# Tuning a minibinder, side chain by side chain

Our target is a bacterial gamma-butyrobetaine hydroxylase-like N-terminal domain-containing protein.

Target sequence: MILPQNIELTDPQTIRVEWRDGHLSLFSSRTLRLQCPCASCVNEWTGERTVREETIPADIRPTSWSLVGQYALAIGFSDGHNTGIYSFDLLRDLCPCDLCREERL

Starting minibinder: SPARPFLFVEDDRVRALNPQGVFAVGPLKDDKIEVILDSLDEQVDRDLSPEQRALLDRSRAFLRERLQ

Modelled complex:
């Protein structure tokens, strides 16, 4: 089961997630904000992303986080966007490391 | 810090409620039913509105049937 062990907001624009399986994910705040799964950012019916890249500040920062059970991570952002709830599966799918990227090919 | 979202299941999707509204978290996947149910069980002792309590009870009952 994919579960985080430690979560840190580092380098004001980075979310660091250590997973219990020993994997490490370094997420850019901008990437997570652009990939927010909430209804304001994704059309629920079509799956199309409705948030536009130019509306997201280049210096967007995470401001807070909390766990949602054993299922997801809720992240608040410096633009006031607080509806970002990312399942742990989604976070692993978004992991930028070479191993995770190769698994997606 | 954001208010802790309230998690539930509706329309074959995992959904959440916070002060900004209701939004989908993702599709309900068969291999995630147990972890979602455990996450819903953690919400039982929260101070929930009657509407939220009803959503929680229905969501938990629905997921328990899917595990059978």
């Amino acid at each position: 089961m994919i579960l985080p062990q430690n979560i840190e907001l580092t380098d004001p624009q980075t979310i660091r997630v250590e997973w219990r399986d020993g994997h490490l994910s370094l997420f850019s705040s901008r990437t997570l904000r652009l990939q927010c799964p909430c209804a304001s950012c994704v059309n629920e019916w079509t799956g199309e992303r409705t948030v536009r890249e130019e509306t997201i500040p280049a210096d967007i920062r995470p401001t807070s986080w909390s766990l949602v059970g054993q299922y997801a991570l809720a992240i608040g952002f410096s633009d006031g966007h607080n509806t970002g709830i990312y399942s742990f599966d989604l976070l692993r799918d978004l992991c930028p490391c070479d191993l995770c990227r190769e698994e997606r090919l | 810090s954001p208010a802790r979202p309230f998690l539930f299941v509706e329309d074959d999707r995992v959904r959440a409620l916070n002060p900004q509204g209701v939004f989908a978290v993702g599709p309900l996947k068969d291999d995630k039913i147990e972890v979602i149910l455990d996450s819903l069980d953690e919400q039982v002792d929260r101070d929930l509105s009657p509407e939220q309590r009803a959503l929680l009870d229905r969501s938990r009952a629905f997921l328990r049937e899917r595990l059978q």

Every structure and binding effect we discuss is computed rather than measured.

## The strands and their neighbors

We build each candidate on the template, the best design so far, and begin with A16I/V22T/G26H. In the binder's second strand, A16 grazes target I85, while V22 and G26 in the third have no steady partner. The candidate is predicted to bind about as well as the start, which remains our template.

I16 now packs against target V68, Y71 and I85. H26 meets target P37, Y71, Y86 and S87 and hydrogen-bonds to the I85 backbone, while T22 makes only glancing contact. The binder also shifts, and contacts lost elsewhere may offset these gains.

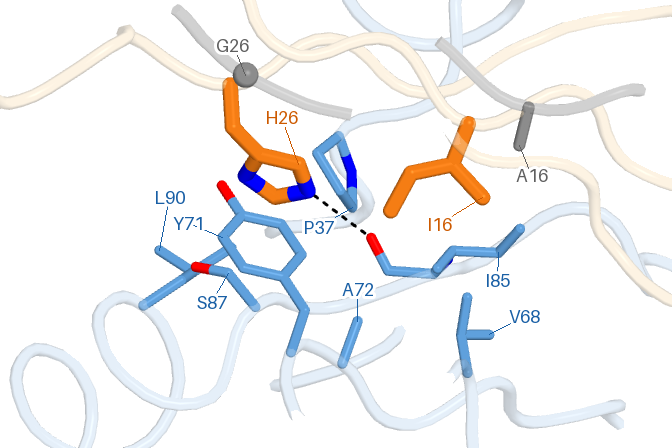
G26H and A16I near target P37, V68, Y71 and I85, with old side chains gray, new ones orange and target residues blue. In every panel, a dashed line is a polar contact in that particular model; the text counts only contacts that most of the models share.

Next comes V14W/N18T/S39M. On the second strand, V14 packs against target Y71 and N18 hydrogen-bonds to the target's N82 backbone; helical S39 bonds to its Q70 backbone. This combination is predicted to bind worse, with no reliable placement on the target. Tryptophan or methionine may be too bulky, but we cannot separate the replacements.

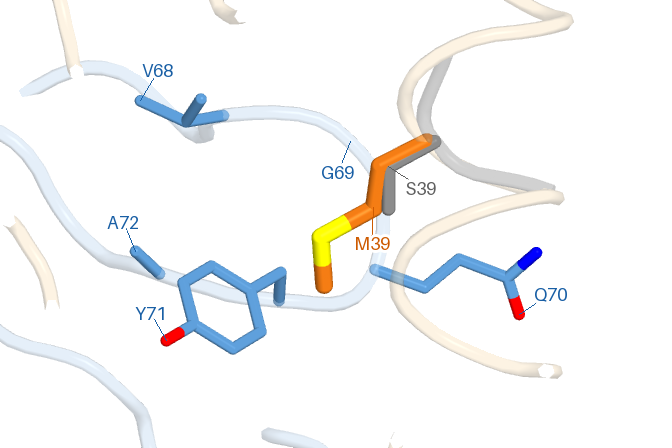
S39M laid onto the earlier pose, near target G69, Q70 and Y71.

V14Y tests the valine against target Y71 on its own. It too is predicted to bind worse, and its position is uncertain. With both aromatic replacements faring poorly, this site probably suits a compact side chain.

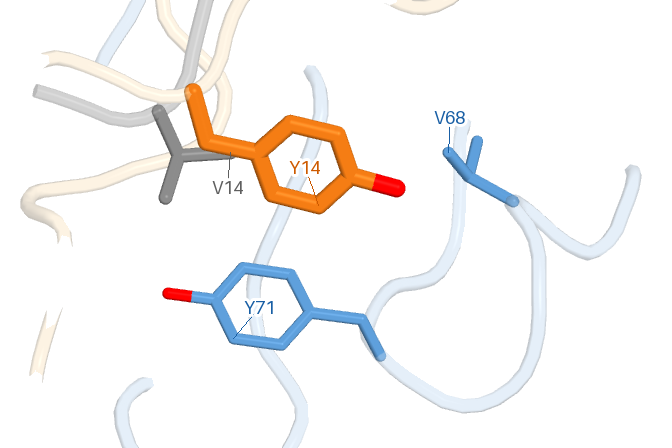
V14Y beside target V68 and Y71.

Now consider A16I/G26H/K32E. A16 skims target I85, G26 has no partner, and K32, in the binder's helix, forms a salt bridge with target D89. The candidate is predicted to bind better and becomes the template.

I16 and H26 make their earlier contacts, with H26 also reaching target L90, and in the shifted complex binder V22 settles against target C38 and A39. E32 packs against target M1, though its charge sits unfavorably near D89. Added packing plausibly outweighs the lost salt bridge. The advantage over our first candidate could come from keeping V22, from K32E, or from both.

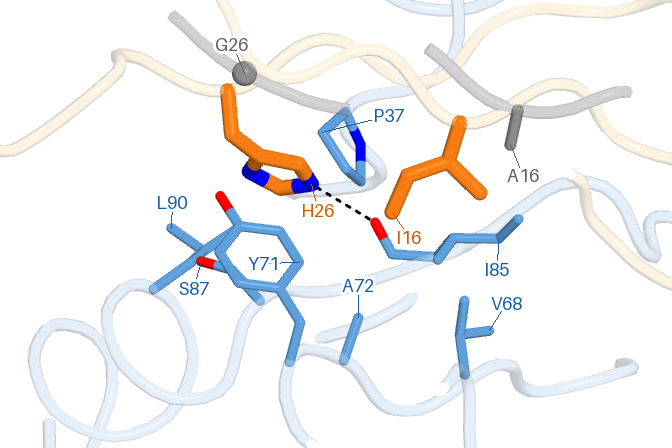
G26H and A16I among target P37, V68, Y71, I85 and L90.

In I16A/Q20D/H26S, we replace I16 and H26, which both pack against target Y71, and loop residue Q20, which brushes target N82 and T83. The result is predicted to bind worse. A16 and D20 hardly reach the target, and S26 offers just a hydrogen bond to its Y71. The smaller side chains at 16 and 26 probably leave useful surface uncovered.

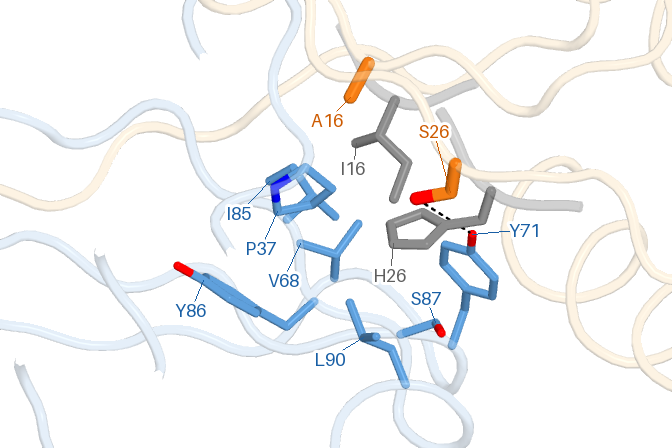
H26S and I16A near target V68, Y71, I85 and Y86.

Q20L changes only that loop glutamine at the edge of target N82 and T83. It is predicted to bind worse. Leucine merely grazes N82, while binder N18 loses its packing on target T83, and V22 its packing on target C38 and A39. A greasy side chain at this polar rim may unsettle its neighbors.

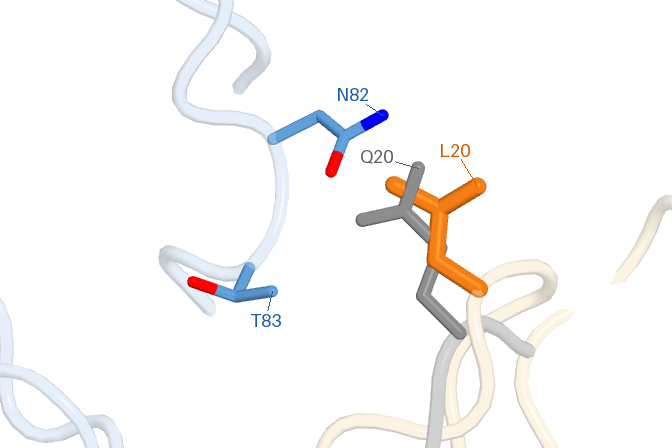
Q20L beside target N82 and T83.

With N18D/V25I/H26G, we alter N18 against target T83, third-strand V25 against target E44, and the widely connected H26. This candidate is predicted to bind far worse, and no dependable complex emerges. Glycine gives up the whole histidine ring, a plausible cause, though the other replacements may contribute.

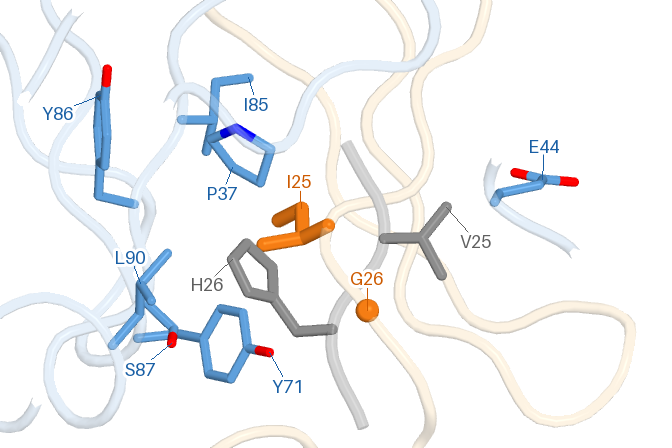
H26G and V25I near target P37, E44, Y71 and I85.

R13P replaces a second-strand arginine that forms a salt bridge with target E44. The variant is predicted to bind far worse and cannot be placed reliably. Proline removes both the charge and a backbone hydrogen-bond donor, so strand distortion could matter as much as the missing bridge.

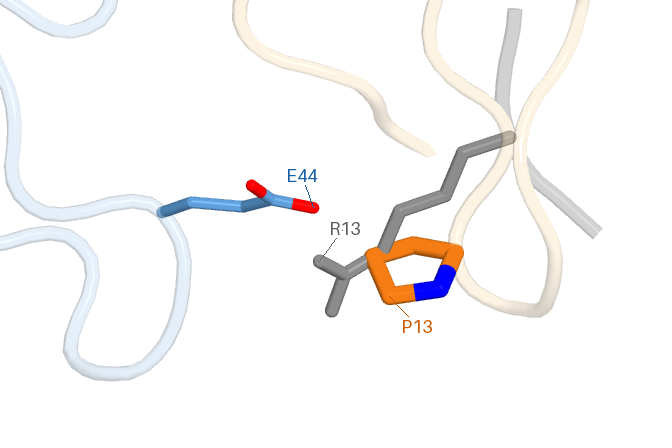
R13P laid onto the earlier pose, beside target E44.

## The helix and the sheet

A24G/V25A/E42L spans both elements. Third-strand A24 lightly touches target P37, C38 and I85, V25 rests on target E44, and helical E42 hydrogen-bonds to target Q70. Together, these replacements are predicted to bind worse, leaving the arrangement uncertain. Glycine and alanine may loosen the strand, and leucine cannot supply glutamate's hydrogen bond.

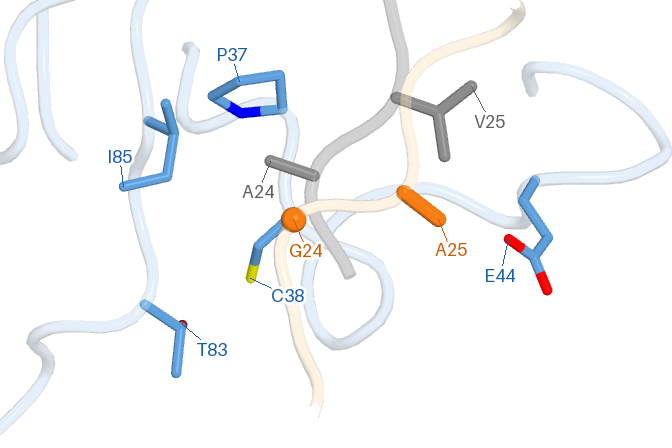
A24G and V25A near target P37, C38, E44 and I85.

D38V changes a helical aspartate that only skims target Q70. This candidate is predicted to bind far better, and we adopt it as the template.

Valine packs against Q70. Further along the helix, binder V35 gains packing on target M1 and L3, and D31 hydrogen-bonds to the M1 backbone. Burying a carboxylate is costly, so a small nonpolar group probably lets the helix sit more snugly. Because the replacement stands alone, we can give it the credit.

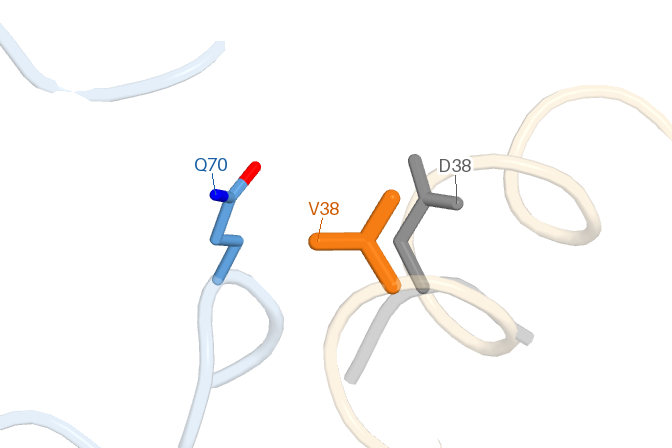
D38V beside target Q70.

Back on the second strand, I16N replaces the isoleucine lying against target V68, Y71 and I85. It is predicted to bind far worse. Of those partners, asparagine keeps only I85, and binder P5, V14 and N18 lose packing too. The two side chains are similar in size, which suggests that this patch needs hydrophobic character.

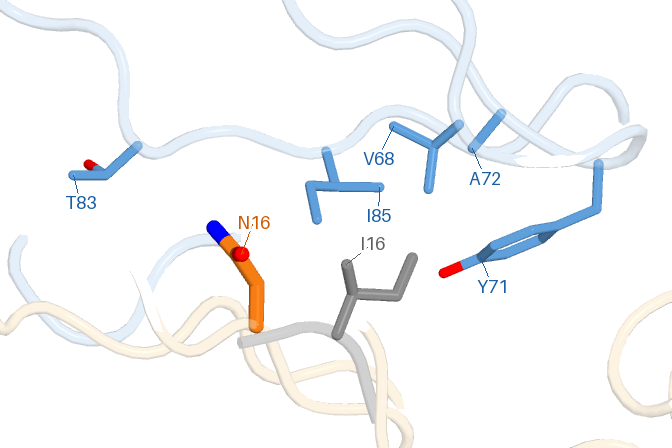
I16N among target V68, Y71 and I85.

V22T/A24D/H26M runs along the third strand. V22 packs against target C38, A39 and T83, A24 lies loosely by target I85, and H26 bonds to that residue's backbone. The candidate is predicted to bind far worse, without a trustworthy docking arrangement. Methionine cannot reproduce histidine's hydrogen bonding, and aspartate may bury a charge; either could be responsible.

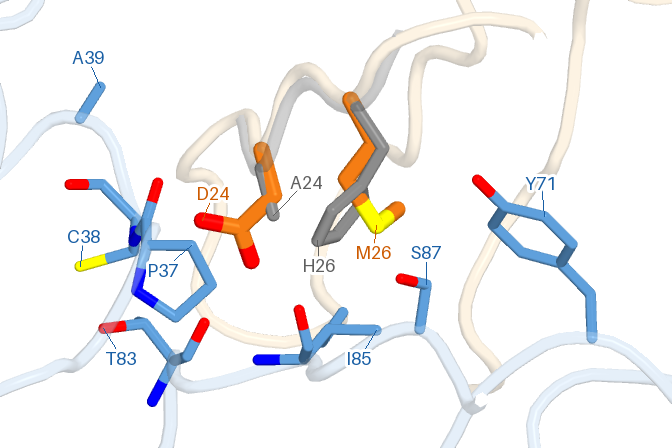
H26M and A24D laid onto the earlier pose, near target P37, C38, Y71 and I85.

Take Q20D/V22T/S39A. In this template, Q20 hydrogen-bonds to target N82, V22 covers target C38 and A39, and S39 packs against target G69 while bonding to the Q70 backbone. This set is also predicted to bind far worse, and its placement is unresolved. Position 22 turns polar and position 39 loses its hydroxyl, both plausible costs that we cannot disentangle.

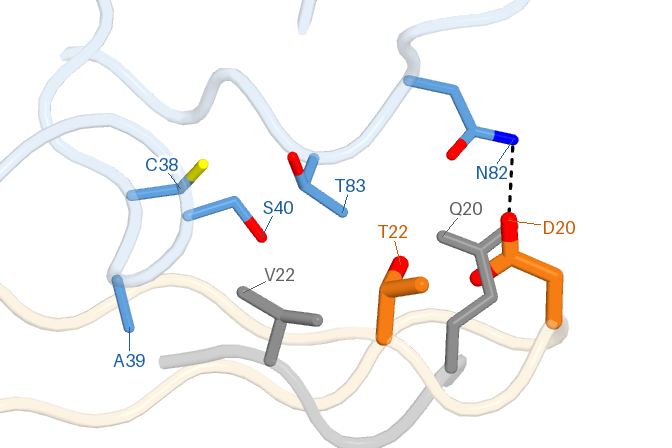
V22T and Q20D near target C38, A39, N82 and T83.

For I16M/N18D/V25Q, the original contacts are I16 with target V68, Y71 and I85, N18 with target T83, and V25, faintly, with target P37 and E44. The variant is predicted to bind far worse, yielding no credible complex. Exchanging branched residues for flexible ones may weaken the strands, although the added charge could also matter.

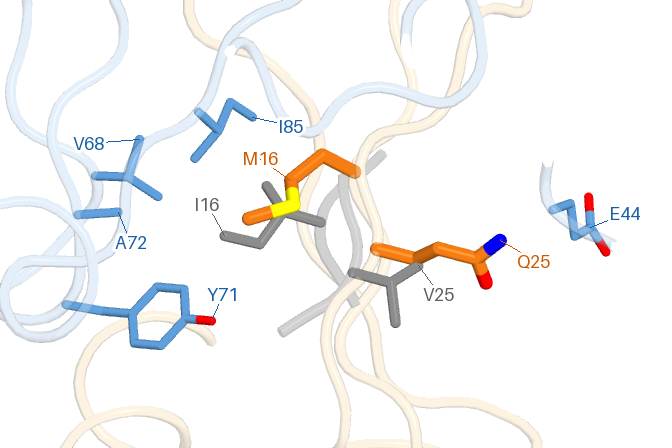
I16M and V25Q near target E44, V68, Y71 and I85.

In F23Y/D31S/I36V, strand residue F23 pairs backbone to backbone with target A39. On the helix, D31 bonds to the target's M1 backbone and I36 packs against its Y71. The combination is predicted to bind worse. Y23 and V36 preserve their contacts, but S31 only brushes M1, and binder V35 loses target L3. A looser hold on the target's N-terminus is a likely explanation.

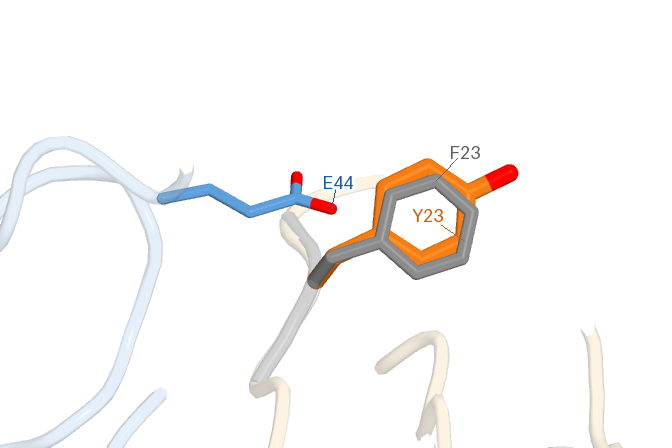
F23Y with target E44.

## The third strand and the target's backbone

Q20D/A24N/S39T replaces Q20, bonded to target N82; A24, just reaching target P37, C38 and I85; and S39, against target G69 and Q70. This candidate is predicted to bind better, so it takes over as the template.

N24 hydrogen-bonds to the backbone of target C38, T83 and I85 and packs against C38 and I85. T39 preserves serine's contacts, while D20 gives up the N82 bond and grazes target T83. Asparagine's amide, which both donates and accepts hydrogen bonds, seems the likeliest source of the gain, but we have not tested it alone.

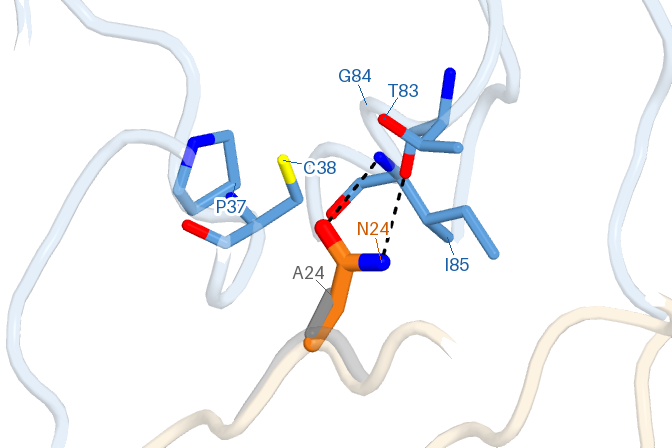
A24N among target C38, T83 and I85.

We continue with N18D/N24S/V25P. N18 now bonds to the target's T83 backbone, N24 bridges target C38, T83 and I85, and V25 skims target E44. The result is predicted to bind worse. S24 still bonds to T83 and I85 but loses C38, D18 keeps its packing without the hydrogen bond, and P25 packs against E44. The thinner hydrogen-bond network may explain the decline, as may proline within a strand.

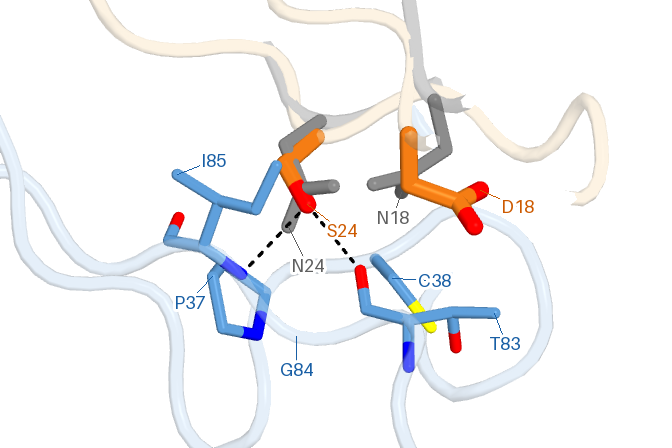
N24S and N18D near target P37, C38, T83 and I85.

N18D/N24D/E42N changes both backbone-bonding asparagines, along with helical E42, which lightly contacts target G69. It is predicted to bind far worse, and the binder's position becomes unclear. Aspartate has asparagine's shape, but its charged side chain cannot donate hydrogen bonds, so it would probably suit the target's backbone carbonyls poorly.

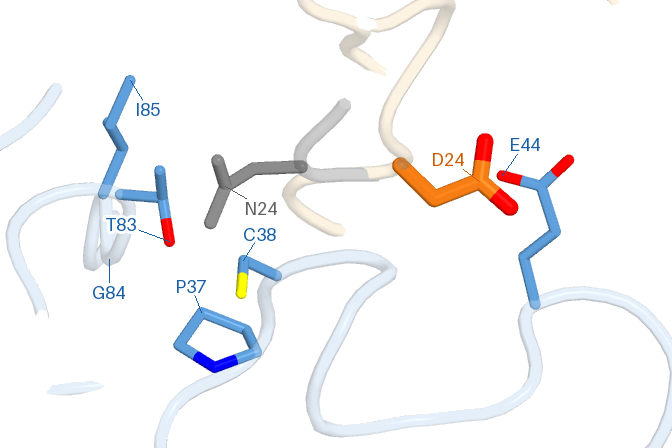
N24D laid onto the earlier pose, near target C38, T83 and I85.

S1G/N24P/H26G replaces S1, which has no steady contact, plus N24 and H26, both bonded to the target's I85 backbone. This candidate is predicted to bind far worse, with no convincing fit. Losing both polar side chains probably strips the third strand of its anchors, and proline may distort it further.

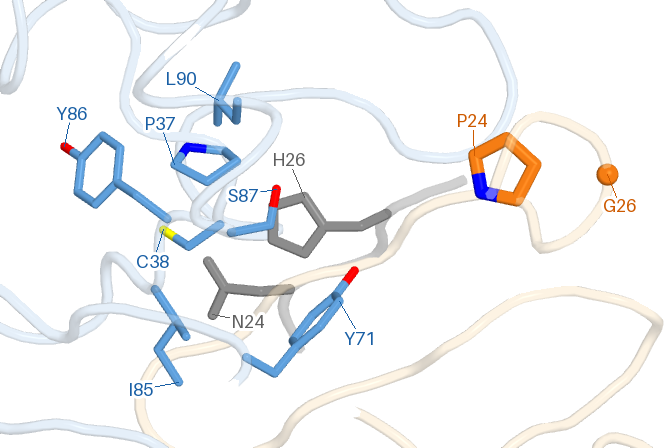
N24P and H26G laid onto the earlier pose, near target P37, C38, Y71 and I85.

## The whole interface

Our best design carries A16I/Q20D/A24N/G26H/K32E/D38V/S39T. It is predicted to bind far better than the start, with a confidently modelled interface.

Its sequence: SPARPFLFVEDDRVRILNPDGVFNVHPLKDDEIEVILVTLDEQVDRDLSPEQRALLDRSRAFLRERLQ

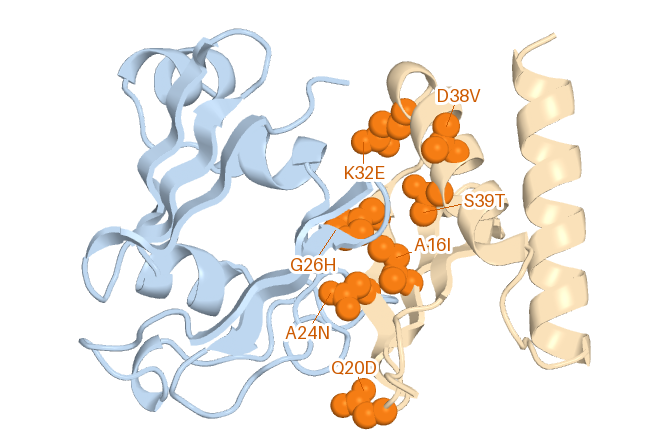
The final complex, with the target pale blue, the binder pale orange and side chains that differ from the start as orange spheres.

So what does this target want? The predictions favor compact hydrophobic side chains over target Y71 and I85, especially isoleucine at binder position 16 and valine at 14. On the helix, they favor valine over aspartate at 38, against target Q70. Binder V35 and D31 engage the target's N-terminus, and a small hydroxyl-bearing residue at 39 meets target G69 and Q70.

Along the strands, the favored designs pair packing with hydrogen bonds to the target's backbone: binder N18 to T83, N24 to C38, T83 and I85, and H26 to I85, with V22 covering target C38 and A39. These preferences are less certain, because those positions always changed in company.

Single replacements argue against aromatic bulk at binder position 14, asparagine at 16, leucine at 20 and proline at 13. More tentatively, the predictions favor keeping aspartate out of 18 and 24, and glycine and proline out of the third strand.